The target is a MocB-like protein from Eubacteriales. Its binding site runs along a mostly helical surface, where leucines and aromatic rings lie among polar and charged side chains. The binder is a 72-residue miniprotein with two helices.

Target sequence: MQRNIIRQFRLNKEENETLKRKAKLCCVTDSALIRMLILGFIPKPKPDKEFYDALRYLSSISNSLHQISAKANALNFVDVPKLEKELKNIEKLKDDLYSKYINPDRDDDKWR

Starting binder: SSSSDSDKSKKALKILKAFLEIVKKAIRDLLARFRNGSDGDDASEIARELYYIPIFIEILLNAFERFLDESS

Co-folded model of the target and the binder:
């Protein structure tokens, strides 16, 4: 649907910075955030992309474990190399989460 | 309160790390029992116990999604 109507309004400096910040937190454009609010939608801040990527990685590990279980049940065969690979993936996920979320000192300098 | 958002993030990360340790230990214990047992006889036991790990992972993933939704 085309958006052909232009409306103009003034913002002070603080209002403008707040709009930009909230739009960034919700991963939308400034105009998209305004349209959502006009339509009565309350956009939620998206969680950190890296946290969602970690959950998706955990889901992938879960799918692999399910496949190993299903094969073991159906064929009486345990795919040990694949299970050991998923152990390494779990340890890597744990290490990635530790370095990103428990050690935030690298990020403190950026957000002063 | 402003501390609740920081506390929620720390709590979620702590729970995820603890859960990953539990899953890691469960898989290591399954592998150890398989290596110590007879070939073939342990595959049904491994399948049965390993079946529950994906279920627990999905429960946790759903809880995190609900937890994140509640924080907004």
């Amino acid at each position: 649907m085309q958006r052909n109507i232009i409306r103009q309004f003034r913002l002070n400096k603080e209002e403008n910075e707040t709009l930009k910040r909230k739009a960034k937190l919700c991963c939308v454009t400034d105009s998209a955030l305004i349209r959502m609010l006009i339509l009565g939608f309350i956009p939620k801040p998206k969680p950190d992309k890296e946290f969602y990527d970690a959950l998706r990685y955990l889901s992938s590990i879960s799918n692999s474990l399910h496949q190993i279980s299903a094969k073991a049940n159906a064929l009486n065969f345990v795919d040990v190399p694949k299970l050991e690979k998923e152990l390494k993936n779990i340890e890597k996920l744990k290490d990635d989460l530790y370095s990103k979320y428990i050690n935030p000192d690298r990020d403190d300098d950026k957000w002063r | 309160s402003s501390s609740s958002d920081s506390d929620k993030s720390k709590k979620a990360l702590k729970i995820l790390k603890a859960f990953l340790e539990i899953v890691k230990k469960a898989i290591r214990d399954l592998l150890a029992r398989f290596r110590n047992g007879s070939d073939g006889d342990d595959a049904s036991e491994i399948a049965r116990e390993l079946y529950y790990i994906p279920i627990f992972i999905e429960i946790l993933l759903n809880a995190f999604e609900r937890f994140l939704d509640e924080s907004s």

Every structure and outcome here comes from computation, and none from a laboratory measurement. Each variant is compared with the parent sequence, meaning the best design up to that point. All substitutions are in the binder.

What happens when Leu31→Tyr, Leu61→Met, Leu68→Ile and Ser72→Gln are made together? Predicted affinity decreases. In the parent, the three leucines cover separate target patches: Leu31 meets Val80 and Leu83, Leu61 meets Leu55, Leu58 and Ser59, and Leu68 meets Pro47, Phe51 and Tyr52. Ser72 has no lasting contact. The variant cannot be placed reliably on the target, so the cause stays unclear.

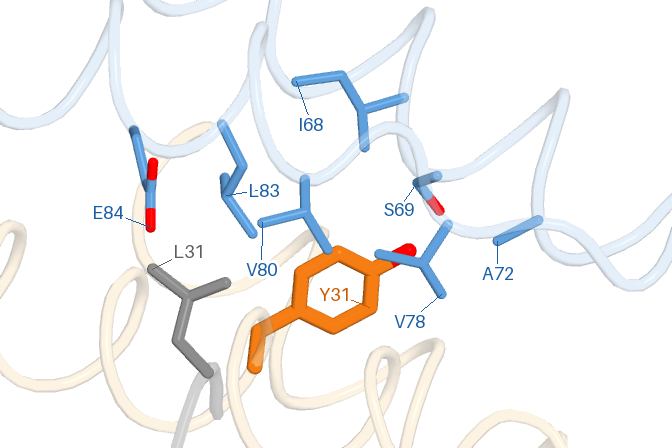
Leu31→Tyr overlaid on the parent's pose near target Val80, Leu83 and Glu84, with the old side chain gray, the new one orange and target residues blue. Each close-up shows one of several predicted models, with close polar atoms joined by dashes; the discussion ignores those that don't recur across predictions.

How does Lys17→Leu, in the first helix, fare? Predicted affinity increases sharply, and this becomes the parent sequence. Lysine lay against target Tyr98 and Ile102, while leucine lies against Tyr98 and Lys94. A likely reason is that leucine can nestle between an aromatic ring and a lysine's hydrocarbon stem without bringing a second positive charge.

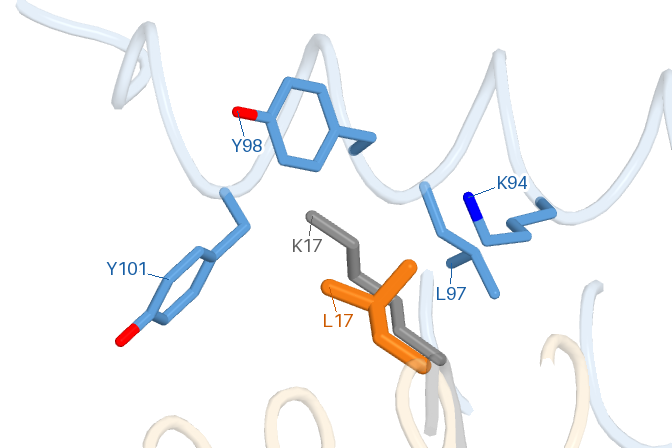
Lys17→Leu beside target Lys94, Leu97, Tyr98 and Tyr101, with the old binder overlaid on the new pose.

What about Leu31→Tyr with Gly40→Ser? The pair is predicted to be very damaging. Tyr31 keeps leucine's contacts with target Leu83 and Glu84, adds Val80 and hydrogen-bonds to Glu84. However, binder Lys24 loses target Leu87, and binder Leu50 loses target Leu83, so the ring may disturb nearby packing. The loop could also be responsible: Gly40 only grazed target Asn76, but serine allows fewer backbone shapes.

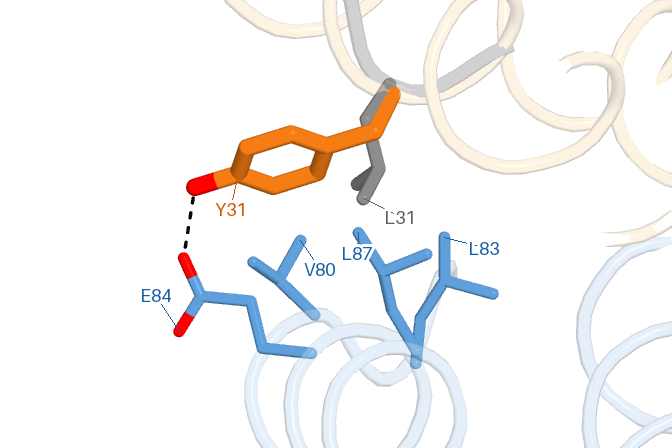
Leu31→Tyr among target Val80, Leu83, Glu84 and Leu87.

Do Ala12→Asn and Arg35→Tyr make a difference? They are predicted to be tolerated, without a gain, so the parent stays. Asn12 gives up alanine's contact with target Phe51, and Tyr35 replaces a salt bridge to target Glu84 with a hydrogen bond. A neutral donor may be an adequate partner for that carboxylate.

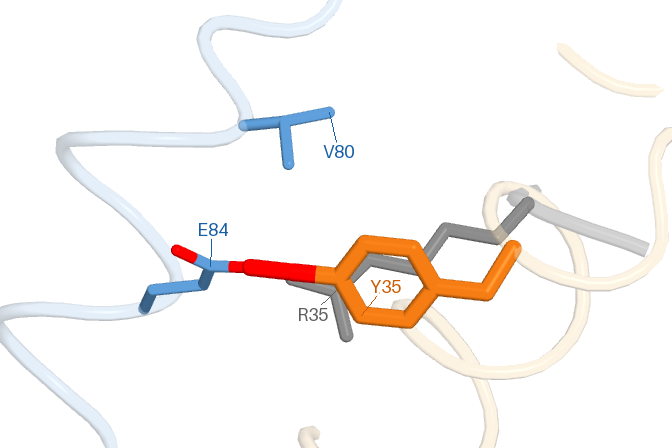
Arg35→Tyr near target Val80 and Glu84, with the old binder overlaid on the new pose.

Where do Ser9→Lys, Leu31→Ile, Ala47→Thr and Leu61→Phe lead? The predicted effect is negative. Lys9, like serine, only brushes the target, and Ile31 keeps leucine's partners. Thr47 loses a backbone hydrogen bond to target Ser69, and Phe61 no longer reaches target Leu58. Either loss could matter, as could placing two β-branched residues in helices, where they tend to fit poorly.

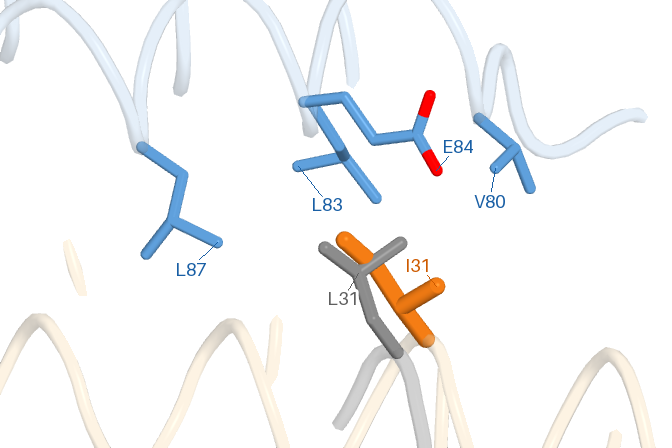
Leu31→Ile with target Val80, Leu83, Glu84 and Leu87.

Does Asp69→Glu matter? Predicted affinity is essentially unchanged. Neither side chain holds a contact with the target, and the charge stays the same.

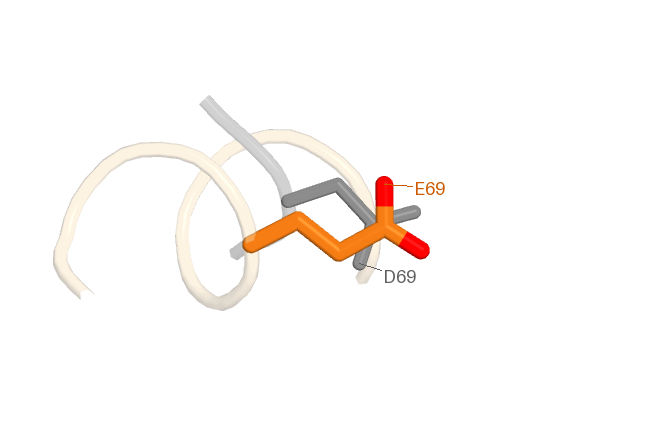
Asp69→Glu, with no target residue near enough to draw.

What comes of Ala43→Ile, Pro54→Ser, Glu58→Gln and Glu65→Tyr, all in the second helix? The set is predicted to be advantageous and is carried forward. Alanine touched only target Asn76, whereas Ile43 also reaches Ala72 and Val78. Ser54 keeps proline's contact with target His66, loses Leu65 and gains a backbone hydrogen bond to Ser62, which fits with restoring the amide hydrogen that proline lacks. Gln58 hydrogen-bonds to the same target serine, which glutamate merely skimmed. Tyr65 rests on target Tyr52 and Leu55, where glutamate had no partner. The credit belongs to the group.

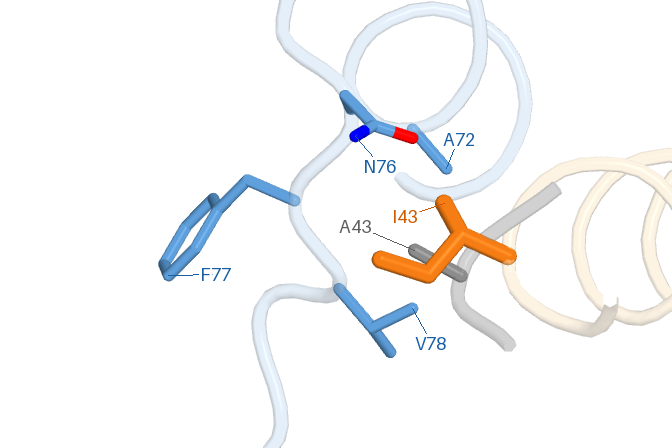
Ala43→Ile next to target Ala72, Asn76, Phe77 and Val78.

How do Lys24→Ile and Asp29→Tyr compare with this parent? The predicted effect is neutral, and neither is kept. Ile24 retains target Leu87 and Glu91, adds Ile90 and Lys94, and removes a positive charge from beside Lys94. Position 29 stays out of contact. The contacts do not explain why this apparently better fit brings no gain.

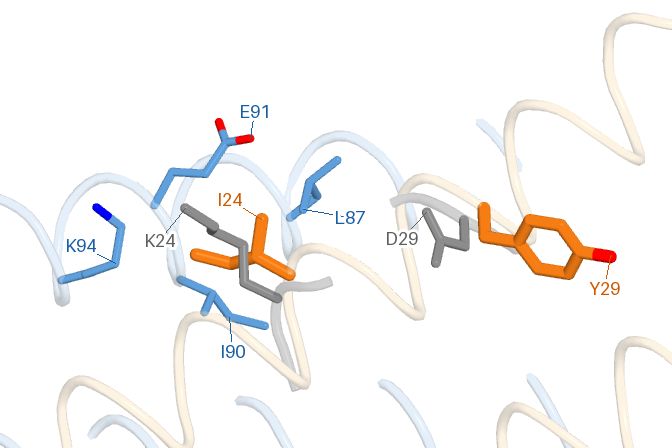
Lys24→Ile and Asp29→Tyr, shown with target Leu87, Ile90, Glu91 and Lys94.

And Gln58→Tyr with Phe64→Trp? Predicted affinity decreases. Tyr58 loses the hydrogen bond to target Ser62 and hardly reaches it, while Trp64 meets the same target Phe51 and Leu55 as phenylalanine. The missing bond is a plausible cause, though the bulkier tryptophan may contribute.

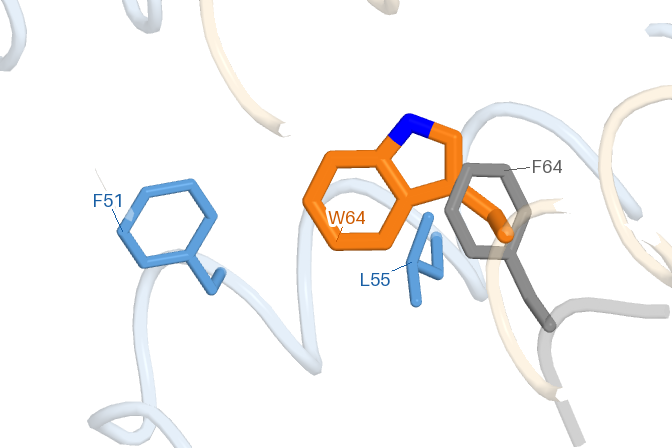
Phe64→Trp against target Phe51 and Leu55.

What does Leu17→Tyr do? It is predicted to be tolerated, and leucine stays. In the current parent, Leu17 touches target Lys94, Leu97 and Ile102, and tyrosine trades Leu97 for Tyr98. Since both do about equally well, this position seems to favor a sizable uncharged side chain over lysine, without demanding one shape.

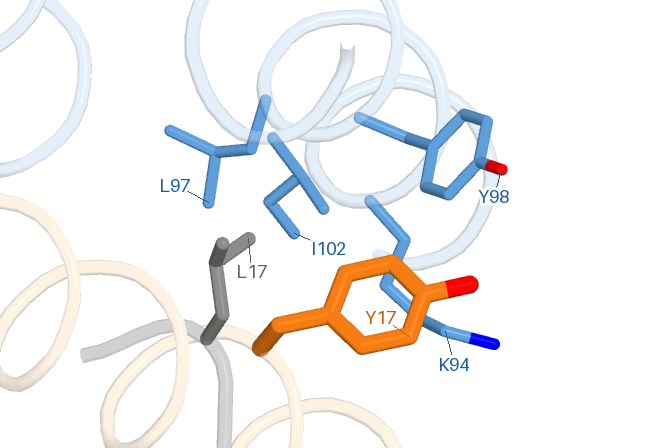
Leu17→Tyr among target Lys94, Leu97, Tyr98 and Ile102.

Does Ser6→Gln, near the binder's N-terminus, have an effect? Predicted affinity holds level, so the parent is retained. Neither serine nor the longer glutamine settles against the target.

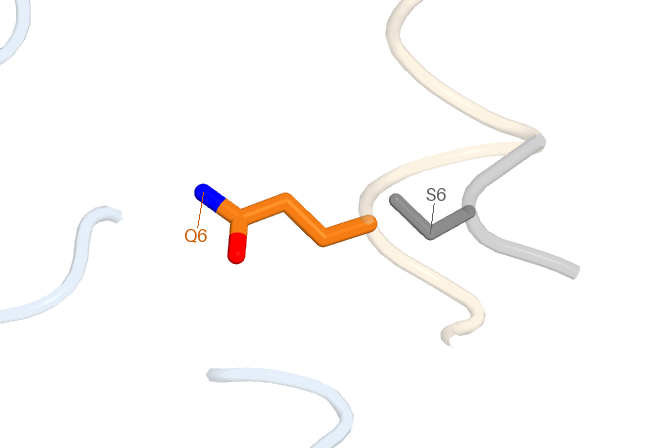
Ser6→Gln, with no target residue within drawing range.

What if Ser6→Gln comes with Ser9→Phe? The predicted effect is positive, and both enter the parent sequence. Neither serine had a stable contact. Now Phe9 sits against target Pro47, Phe51 and Tyr101, a cluster of rings well suited to an aromatic partner, and Gln6 touches target Pro45. Binder Leu13 and Leu16 lose some packing in exchange. Because Gln6 alone made no difference, Phe9 probably drives the gain, perhaps with help from the glutamine.

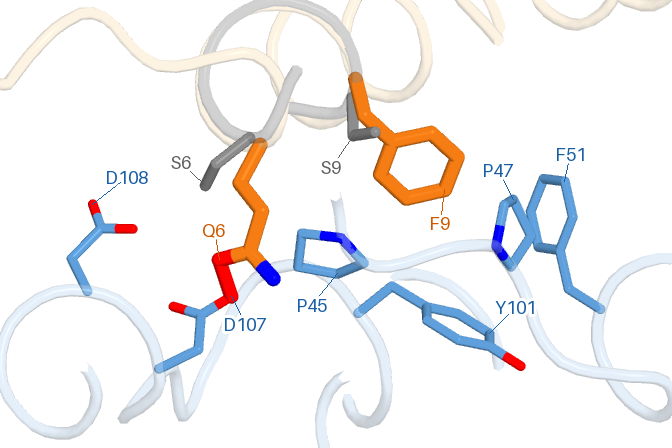
Ser6→Gln and Ser9→Phe near target Pro45, Pro47, Phe51 and Tyr101, with the old binder overlaid on the new pose.

How does the charge reversal Glu21→Arg turn out? It is predicted to be damaging. Glutamate lay along target Lys94 and formed a salt bridge with it, whereas arginine makes only glancing contact. The bridge from binder Arg28 to target Glu91 also disappears. Replacing an attraction with a like charge probably outweighs the packing gained elsewhere.

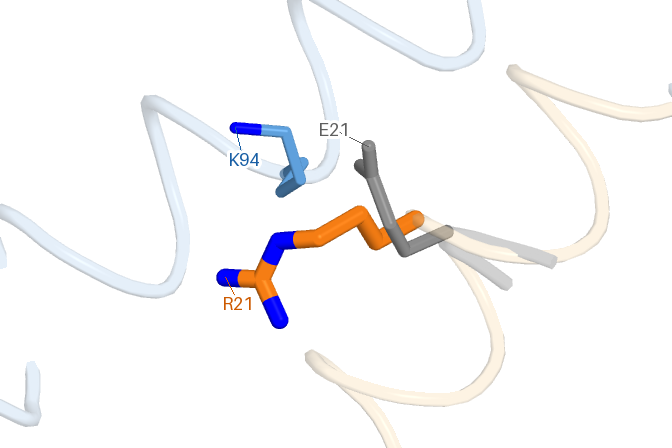
Glu21→Arg beside target Lys94.

What is the result of Ser44→Leu? Predicted affinity stays about the same, and serine remains. Serine brushes target Asn73, and leucine brushes both Asn73 and Ala72. The position seems too peripheral to bury a hydrophobic side chain.

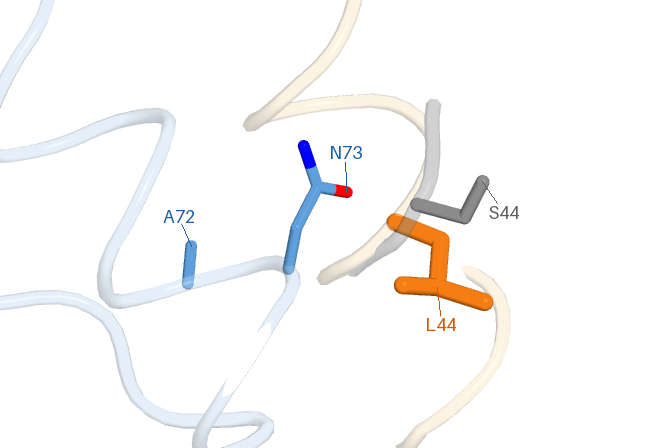
Ser44→Leu near target Ala72 and Asn73.

What follows from Tyr65→Lys? The substitution is predicted to be tolerated but is not adopted. Lysine gives up tyrosine's packing on target Tyr52 and Leu55, keeping only a faint touch on Leu55, while binder Leu68 gains target Phe51. The ring therefore looks dispensable, although it arrived in a favorable group.

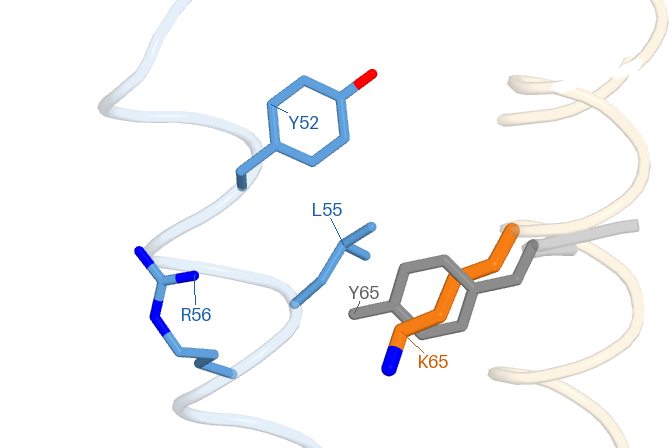
Tyr65→Lys with target Tyr52, Leu55 and Arg56.

How do Gln6→Trp, Leu31→Asn, Ala47→Tyr and Ile57→Leu act together? Predicted affinity decreases steeply. Trp6 adds target Lys46 to Pro45, but Asn31 swaps packing on target Leu83 and Glu84 for a hydrogen bond to Glu84, and Leu57 loses target Leu58. Tyr47 keeps its backbone bond to target Ser69 and shifts its packing to Ala72 and Asn73, while binder Ile43 loses target Ala72 and Val78. Lost hydrophobic contact is a reasonable explanation, though no single substitution can be blamed.

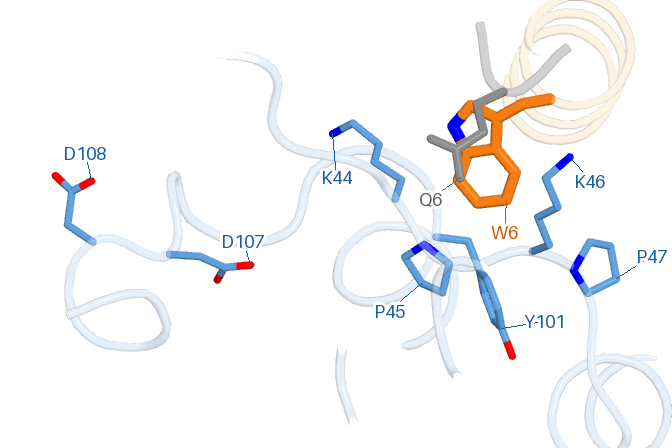
Gln6→Trp near target Lys44, Pro45, Lys46 and Pro47.

The best design overall carries Ser6→Gln, Ser9→Phe, Lys17→Leu, Ala43→Ile, Pro54→Ser, Glu58→Gln and Glu65→Tyr. Its interface is modelled with confidence, and it is predicted to bind far better than the starting binder.

Final binder: SSSSDQDKFKKALKILLAFLEIVKKAIRDLLARFRNGSDGDDISEIARELYYISIFIQILLNAFYRFLDESS

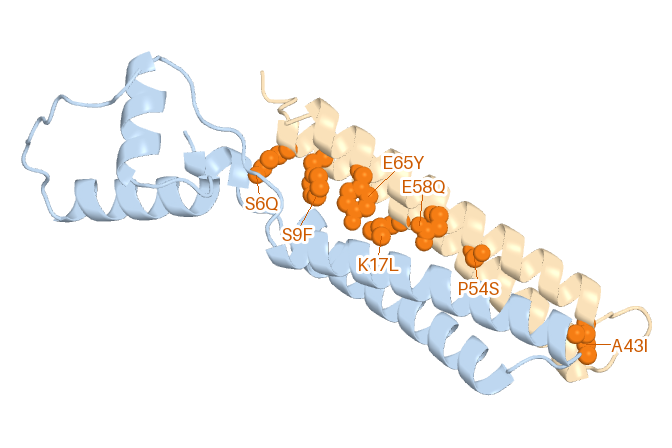
The whole final complex, with the target pale blue, the binder pale orange and the side chains that differ from the start as orange spheres.

For this target, the predictions favor a long hydrophobic face with a few well-placed polar partners. On the binder's first helix, that means an aromatic ring at position 9 for target Pro47, Phe51 and Tyr101, leucine or tyrosine at 17 beside target Lys94, and glutamate at 21 to pair with that lysine. On the second helix, they favor Ile43 near target Val78 together with Ser54 and Gln58 at target Ser62, a combination supported as a group. Binder Leu31, Ile57, Leu61 and Phe64 cover the target's hydrophobic patches, and small Ala47 sits against target Ser69. Every variant that altered these fared worse, though always with other substitutions present.

The predictions argue against positive charge at binder positions 17 and 21 and, less firmly, against replacing Leu31 or putting a bulky ring at 58. Position 65 accepts either tyrosine or lysine, and the substitutions tried at peripheral positions 44 and 69 offer no predicted gain.